Redesigning a nanobody against a Sigma 54 modulation/S30EA-like ribosomal protein

The target is a Sigma 54 modulation/S30EA-like ribosomal protein from Actinomycetes, possibly a single domain of it.

Target sequence: MEAGDYARTKVEAVAKYAPADVHYARVRLATDGPRLVTVHASLDVNGKPVNAEAAAETYQEAVDLLHDRLQHRLVSMGR

Starting nanobody, numbered sequentially like the target: QVQLQESGGGLVQPGGSLRLSCAASGGTLNVYAMSWVRQAPGEGREWVSSIFYDTGEKFYADSVKGRFTIARDNVKNTLYLLMDSLKSDDTAVYYCAKVFRIGRGLFEIHWGQGTQVTVSS

The two are predicted to dock like this:
Amino acid sequence: MEAGDYARTKVEAVAKYAPADVHYARVRLATDGPRLVTVHASLDVNGKPVNAEAAAETYQEAVDLLHDRLQHRLVSMGR
Amino acid sequence: QVQLQESGGGLVQPGGSLRLSCAASGGTLNVYAMSWVRQAPGEGREWVSSIFYDTGEKFYADSVKGRFTIARDNVKNTLYLLMDSLKSDDTAVYYCAKVFRIGRGLFEIHWGQGTQVTVSS
Repeated sequence: MEAGDYARTKVEAVAKYAPADVHYARVRLATDGPRLVTVHASLDVNGKPVNAEAAAETYQEAVDLLHDRLQHRLVSMGR
Repeated sequence: QVQLQESGGGLVQPGGSLRLSCAASGGTLNVYAMSWVRQAPGEGREWVSSIFYDTGEKFYADSVKGRFTIARDNVKNTLYLLMDSLKSDDTAVYYCAKVFRIGRGLFEIHWGQGTQVTVSS
């Protein structure tokens, strides 16, 4: 699975944790040199913005951490 | 307490030079890298340069190679970005970022407030 597809799949998977409809999700990837990957996601949960970012040595690690952070924020939002 | 404070931005003519500074307060424990990242109006953030603390290696985006130099002064705990041969495309807010290790291959990023660089003829 290519990096962009992996990121989109993992970010889309967090929608189930949202307390309301997710109207859009945007994922931005960057390599900050050979040893640093940064990912950022921006979600619209029924008009309310939810943002998260993560950084890691590899793309997969950064996206996995991003997923965990998004999940935590969405769960906290529903409380 | 201020963790990162950028300075040195301003208005400059094409072909000109600037030196950006990022005063870093706080400890250096678990610092993996420091980076410069820029954002032009209406665009996403673009990585510019990084210096890695474990090796001292320096890396640059293709758009700035040969024109920009990243350097650090460990005595002053200050990061610099020396910008030469500036072009209008370099106009942006420049942010300093400090990258901390929080696990095996996992990092946390702390951002400064940014300094404006405007290259205008």

All structures and outcomes here are computed, not measured in an assay.

In which direction do the binder substitutions Tyr32Asp and Phe107Asp push predicted binding? Sharply downward, so the starting design remains the template, the best design so far. In CDR1, Tyr32 hydrogen-bonds to the target's Arg35. In CDR3, Phe107 lies against target Leu36, Ala55, Ala56 and Glu57 and pairs its backbone with Ala55. The variant has no reliable pose, perhaps because short, charged aspartates replace these rings poorly.

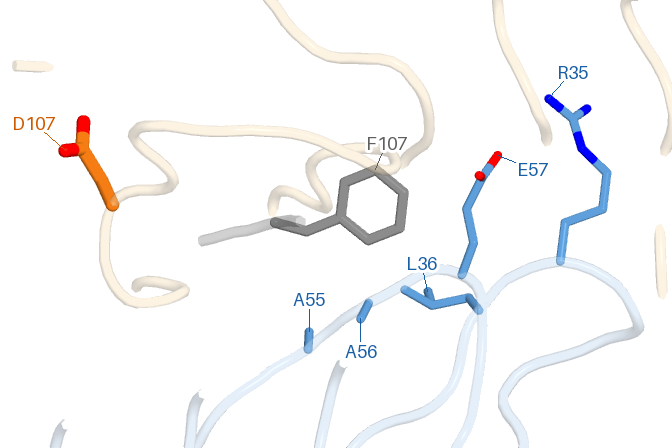
Phe107Asp on the template's pose near target Leu36, Ala55 and Glu57, with the old side chain gray, the new one orange and target residues blue. Throughout, dashed lines are the polar contacts of just the one model drawn; the text follows the consensus of the predictions, so the two can differ.

The Ser35Trp and Gly105Leu variant is a better predicted binder than the template: agree or disagree? Disagree; it is far worse. The binder's Ser35 grazes target Leu36, and its Gly105 makes a backbone hydrogen bond with target Glu57. With both enlarged, the binder cannot be placed with confidence, which may reflect crowding or an altered loop shape.

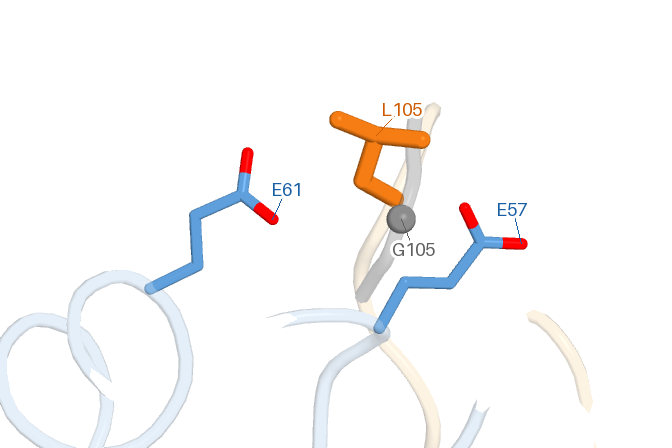
Gly105Leu beside target Glu57 and Glu61.

Suppose Tyr32Asp and Thr55Gln are present. Is the binder predicted to be poorer? No, about as good as before, and the template stays. Neither new residue holds a contact, and the binder's Asp54 loses its salt bridge to target Arg35. Those Arg35 contacts seem dispensable, which points to Phe107Asp as the likely trouble in the first variant.

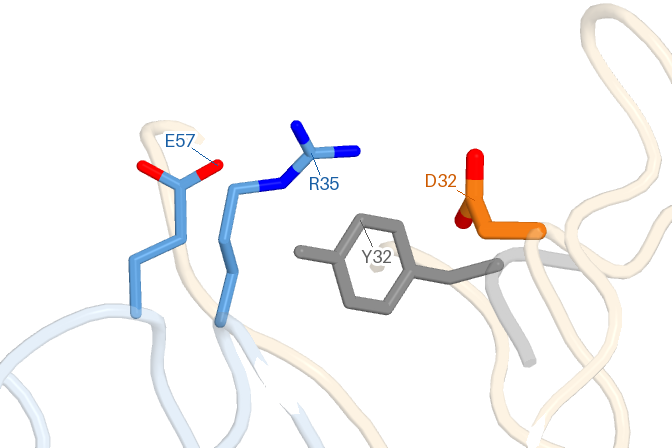
Tyr32Asp with target Arg35 and Glu57.

The Ala33Arg and Phe100Val variant and the template are predicted to bind about equally: true or false? False; the variant does better and becomes the template. Ala33 has no stable contact, whereas Arg33 hydrogen-bonds to the backbone of target Asp32 and Pro34 and rests on Leu36. Arginine's reach and hydrogen-bond donors suit a loop's exposed carbonyls. The binder's Tyr32 and Asp54 meanwhile give up contacts with target Arg35. Position 100 stays off the target, though an indirect contribution is possible.

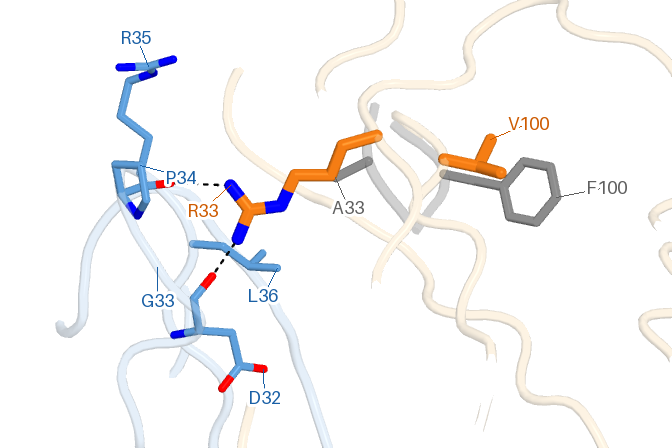
Ala33Arg and Phe100Val with target Asp32 through Leu36.

Should you expect Phe59Tyr and Phe107Ile to leave predicted binding intact, or change it? Change it, much for the worse. In the template, Phe59 of CDR2 leans on target Pro34, and Phe107 covers the patch around target Ala55. No dependable pose remains. Branched isoleucine may fit that patch less well than a flat ring, but the added hydroxyl at 59 could also matter.

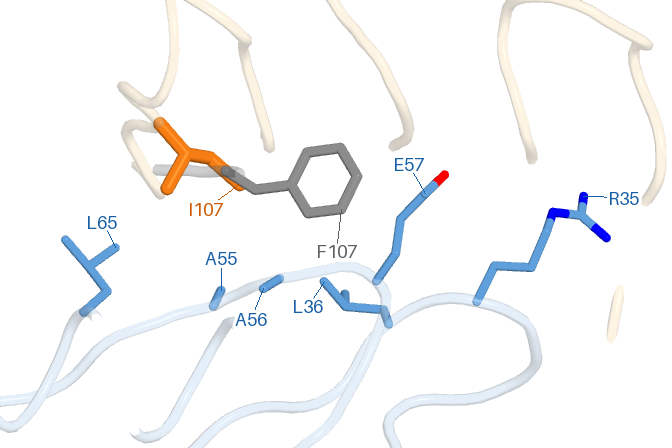
Phe107Ile on the template's pose near target Leu36, Ala55 and Ala56.

Which way do Phe52Tyr and Ile109Val move modelled binding? Far downward. Tyr52 keeps the ring's contacts with target Pro34 and Arg35 and bonds to the Pro34 backbone, while the binder's Arg33 loses its own bond there. The shorter Val109 only brushes target Ala55, where isoleucine sits snugly. Salt bridges appear from binder Asp54 to target Arg35 and from binder Arg101 to target Glu57, but evidently do not compensate.

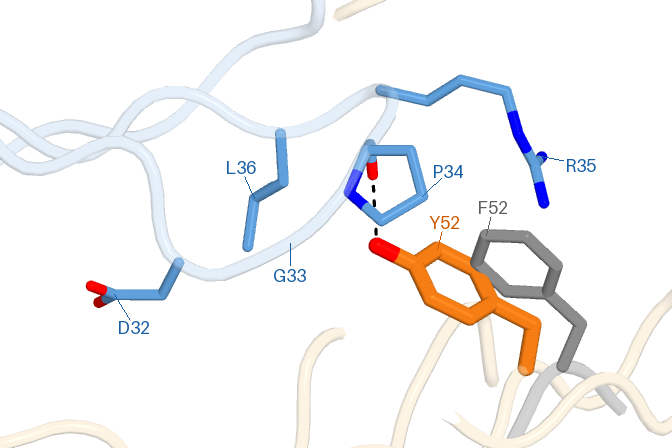
Phe52Tyr beside target Pro34 and Arg35.

Leu106Val with Glu108Trp improves predicted binding: do you agree? You should not, as it falls steeply. Val106 settles against target Leu65, which leucine only skims. Trp108 lies against target Arg69 but cannot form glutamate's salt bridge with it. Losing that charge pair is a plausible cause.

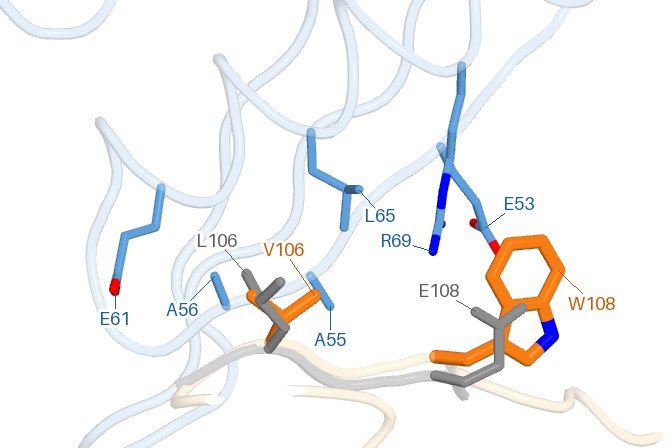
Leu106Val and Glu108Trp with target Leu65 and Arg69.

Suppose the template carries Tyr32Lys and Phe107Gln. Is it expected to bind more poorly? Yes, far more poorly. The template's Tyr32 bonds to the backbone of target Arg35 and its Phe107 covers target Leu36 and Ala55, but the variant finds no convincing pose. Since position 32 has tolerated change, polar glutamine on a largely nonpolar patch is the stronger suspect.

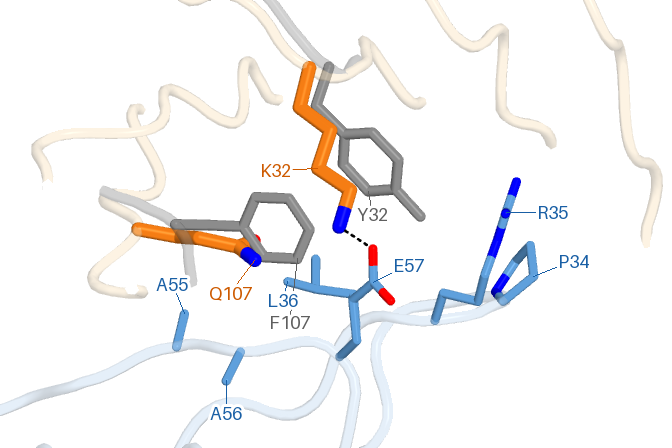
Phe107Gln and Tyr32Lys with target Arg35, Leu36 and Ala55.

Is it true that the Phe52Leu and Phe107Met variant about equals the template in predicted binding? No, it is worse. Leu52 gives up the ring's packing against target Pro34 and only grazes Arg35. Met107 retains phenylalanine's partners, including the backbone bond to target Ala55. A flexible, nonpolar side chain seems able to hold the pose there, though either substitution could cause the decline.

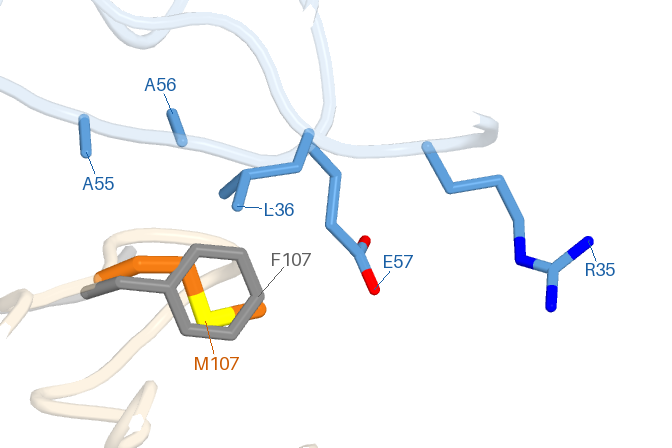
Phe107Met with target Leu36, Ala55, Ala56 and Glu57.

Do Gly105Arg and Glu108Tyr preserve computed binding, or alter it? They make it much worse. Tyrosine cannot supply the salt bridge to target Arg69, and arginine stiffens the backbone where glycine bonds to target Glu57. Either might matter, but the pose is too uncertain to tell.

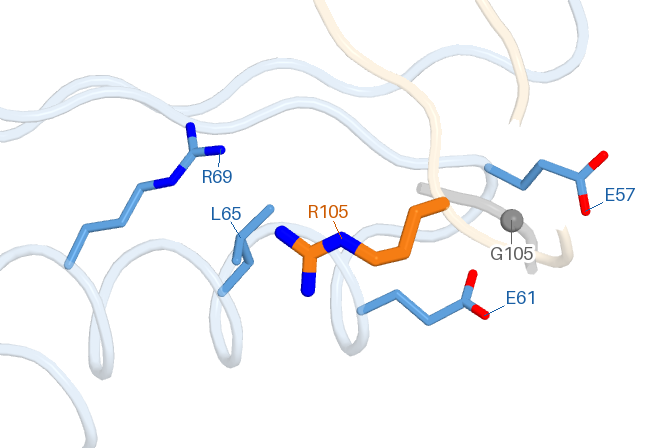
Gly105Arg on the template's pose near target Glu57 and Glu61.

In which direction do Tyr32Arg and Phe52Met send predicted binding? Upward, and this variant becomes the template. Tyr32's bond to the target's Arg35 backbone disappears, as does Phe52's packing against target Pro34 and Arg35, and neither replacement makes a lasting contact. The binder's Arg33 also loses its bond to target Asp32. The contacts do not explain this gain.

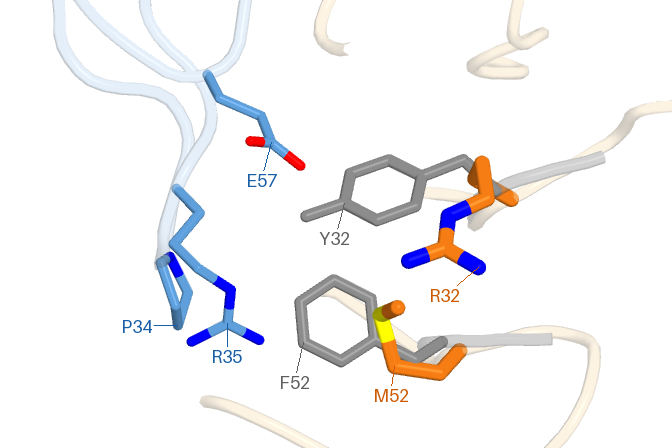
Tyr32Arg and Phe52Met with target Pro34, Arg35 and Glu57.

Gly105Arg with Leu106Ile is predicted to beat the template: agree or disagree? Disagree; it does worse. Arg105 keeps the backbone bond to target Glu57 and adds salt bridges to Glu57 and Glu61, while Ile106, like leucine, touches the target only lightly. However, the binder's Arg32 now approaches target Arg35. That repulsion, or strain in CDR3, may outweigh the new charge pairs.

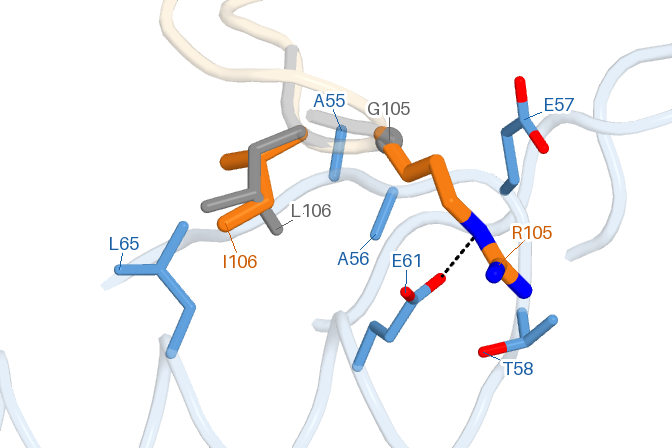
Gly105Arg and Leu106Ile with target Glu57, Glu61 and Leu65.

Imagine Met34Leu and Phe59Ile in place. Is the result a poorer predicted binder? No, a better one, which becomes the template. Binder position 34 has no steady contact before or after, and Ile59 takes over the ring's place against target Pro34. Elsewhere, the framework's Arg45 gains a salt bridge to target Asp32 and the binder's Ile109 reaches target Leu36, while its Trp111 loses a hydrogen bond to target Glu53. A subtle reseating may explain the gain, but neither substitution can be credited alone.

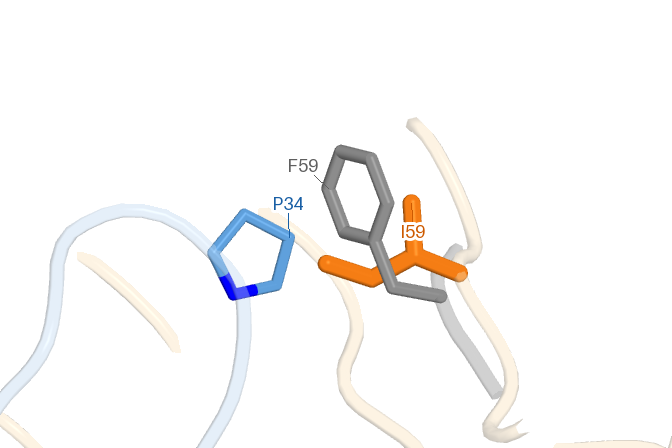
Phe59Ile beside target Pro34.

Arg33Ser with the reversion Ile59Phe leaves predicted binding about equal: true or false? True, and the template is kept. Ser33 loses arginine's contacts with target Pro34 and Leu36, while Phe59 still meets Pro34. The binder's Arg32 now hydrogen-bonds to the backbone of target Pro34 and Arg35, so one arginine may be standing in for its neighbor.

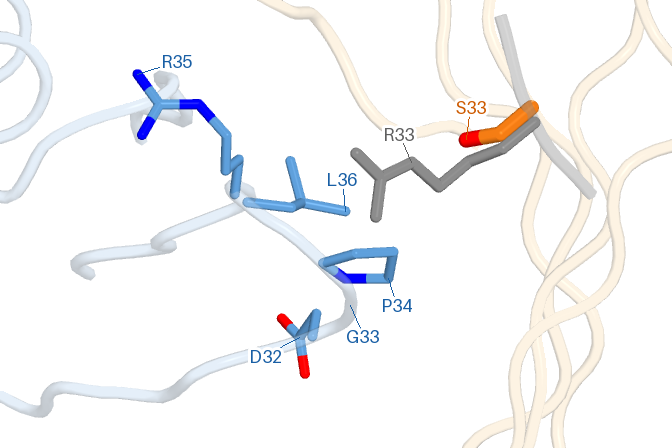
Arg33Ser with target Asp32 through Leu36.

Should you expect modelled binding to stay intact with Gly105Leu and Glu108Ile? No, it changes greatly for the worse. The binder shifts, trading these positions' bonds with target Glu57 and Arg69 for other partners: Leu105 meets target Val22 and Tyr24, and Ile108 pairs its backbone with target Ala25 and Val27. The framework's Arg45 and Trp47 lose contacts along target Asp32 to Pro34. The new arrangement appears a poor exchange.

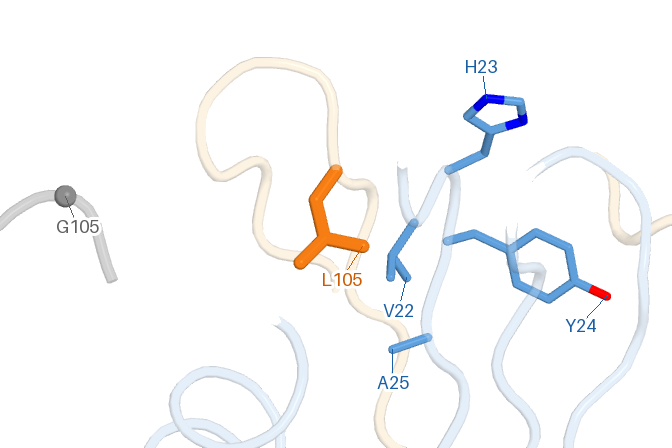
Gly105Leu near target Val22 and Tyr24, with the template laid onto the variant's pose.

Where do Gly105Arg and Phe107Asp take predicted binding? Far downward. Both original residues pair with the target's backbone, at Glu57 and Ala55 respectively, and the variant has no trustworthy pose. Arg105 has kept the pose in another variant, so the likelier cause is aspartate's charge on a nonpolar patch beside acidic Glu57.

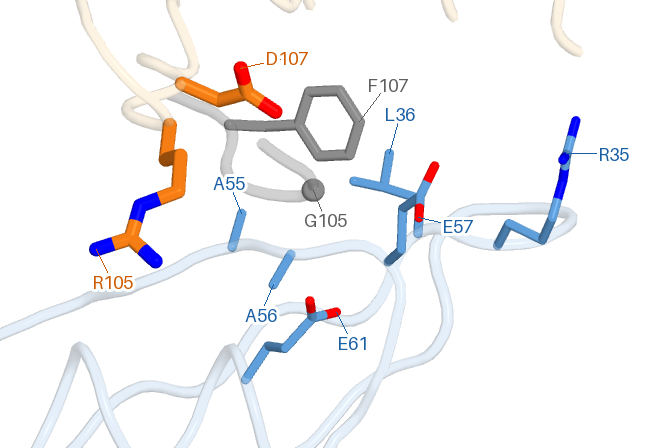
Phe107Asp and Gly105Arg on the template's pose near target Ala55, Glu57 and Glu61.

Would you agree that Leu106Val and Phe107Tyr make a better predicted binder? They make a far worse one. Tyr107 keeps the ring's contacts and adds a hydrogen bond to target Glu57, but Val106 loosens leucine's hold on target Leu65, and the binder's Arg45 loses its bridge to target Asp32. The hydroxyl may be costly to bury, or branched valine may suit this backbone poorly, as both variants containing it fall steeply.

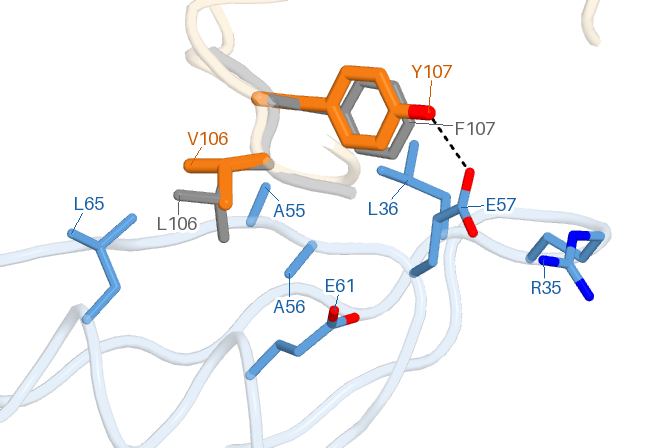
Phe107Tyr and Leu106Val with target Leu36, Glu57 and Leu65.

Suppose Val99Thr and Ile109Thr are introduced. Does expected binding suffer? Yes, severely. The template's Val99 and Ile109 both press against target Leu36, and Ile109 also meets target Thr38 and Ala55. The variant has no well-defined pose, probably because threonine brings hydroxyls into a cluster that favors hydrocarbon.

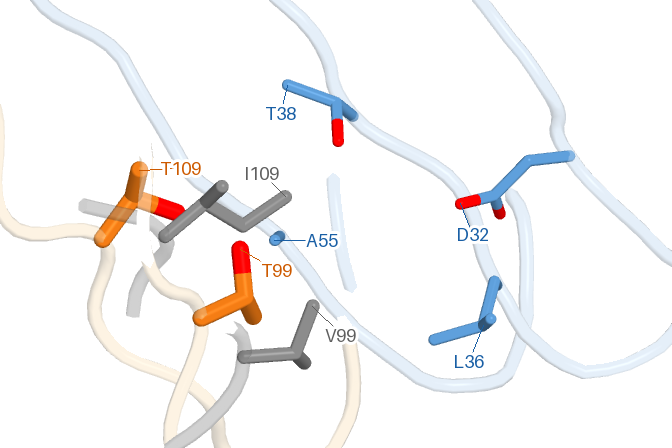
Ile109Thr and Val99Thr with target Leu36, Thr38 and Ala55.

Will Arg104Asn and Phe107Asp leave predicted binding alone, or change it? Change it, and far for the worse. Arg104 only brushes target Glu61, so it has little direct contact to lose. Aspartate again replaces the ring over target Leu36 and Ala55, and again no reliable pose emerges, making it the likelier cause.

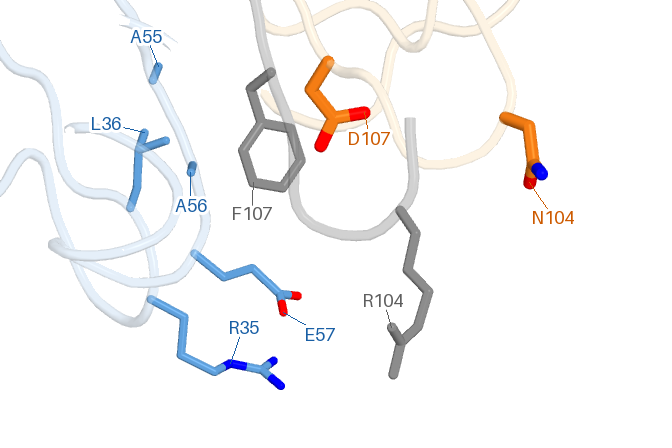
Phe107Asp and Arg104Asn on the template's pose near target Leu36, Ala55 and Glu57.

The best design carries Tyr32Arg, Ala33Arg, Met34Leu, Phe52Met, Phe59Ile and Phe100Val. It is predicted to bind far better than the start, with moderate confidence in the modelled interface.

Final sequence: QVQLQESGGGLVQPGGSLRLSCAASGGTLNVRRLSWVRQAPGEGREWVSSIMYDTGEKIYADSVKGRFTIARDNVKNTLYLLMDSLKSDDTAVYYCAKVVRIGRGLFEIHWGQGTQVTVSS

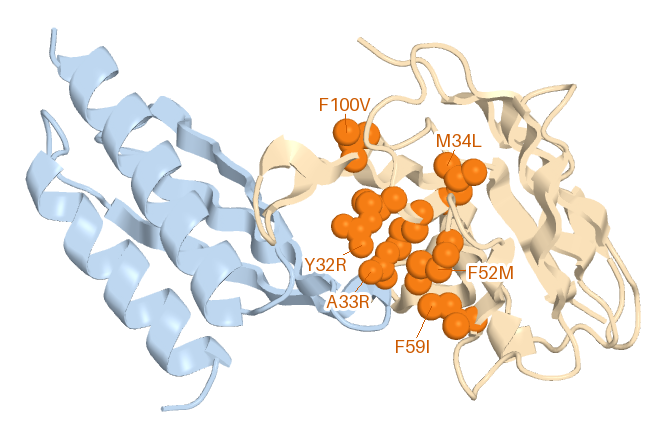
The final complex, with the target pale blue, the binder pale orange and side chains that differ from the start as orange spheres.

The predictions favor a binder whose CDR3 pairs with the target's backbone at Ala55 and Glu57 and covers the nonpolar surface around Leu36 and Ala55. That means phenylalanine at binder position 107, supported by Val99 and Ile109, with glycine at 105, Leu106 against the target helix at Leu65, and acidic Glu108 facing target Arg69. Because substitutions come in pairs, these individual preferences are inferences.

Along the target's Asp32 to Leu36, the predictions allow more freedom. A binder arginine at 33 or 32 can reach the backbone, isoleucine or phenylalanine at 59 can cover target Pro34, and the framework's Arg45 and Trp47 add support. Rings at binder positions 32 and 52 appear unnecessary. The predictions disfavor polar side chains in the nonpolar cluster, bulk at 105, loss of the charge at 108, and extra hydrogen bonds or salt bridges gained by disturbing the CDR3 contact residues.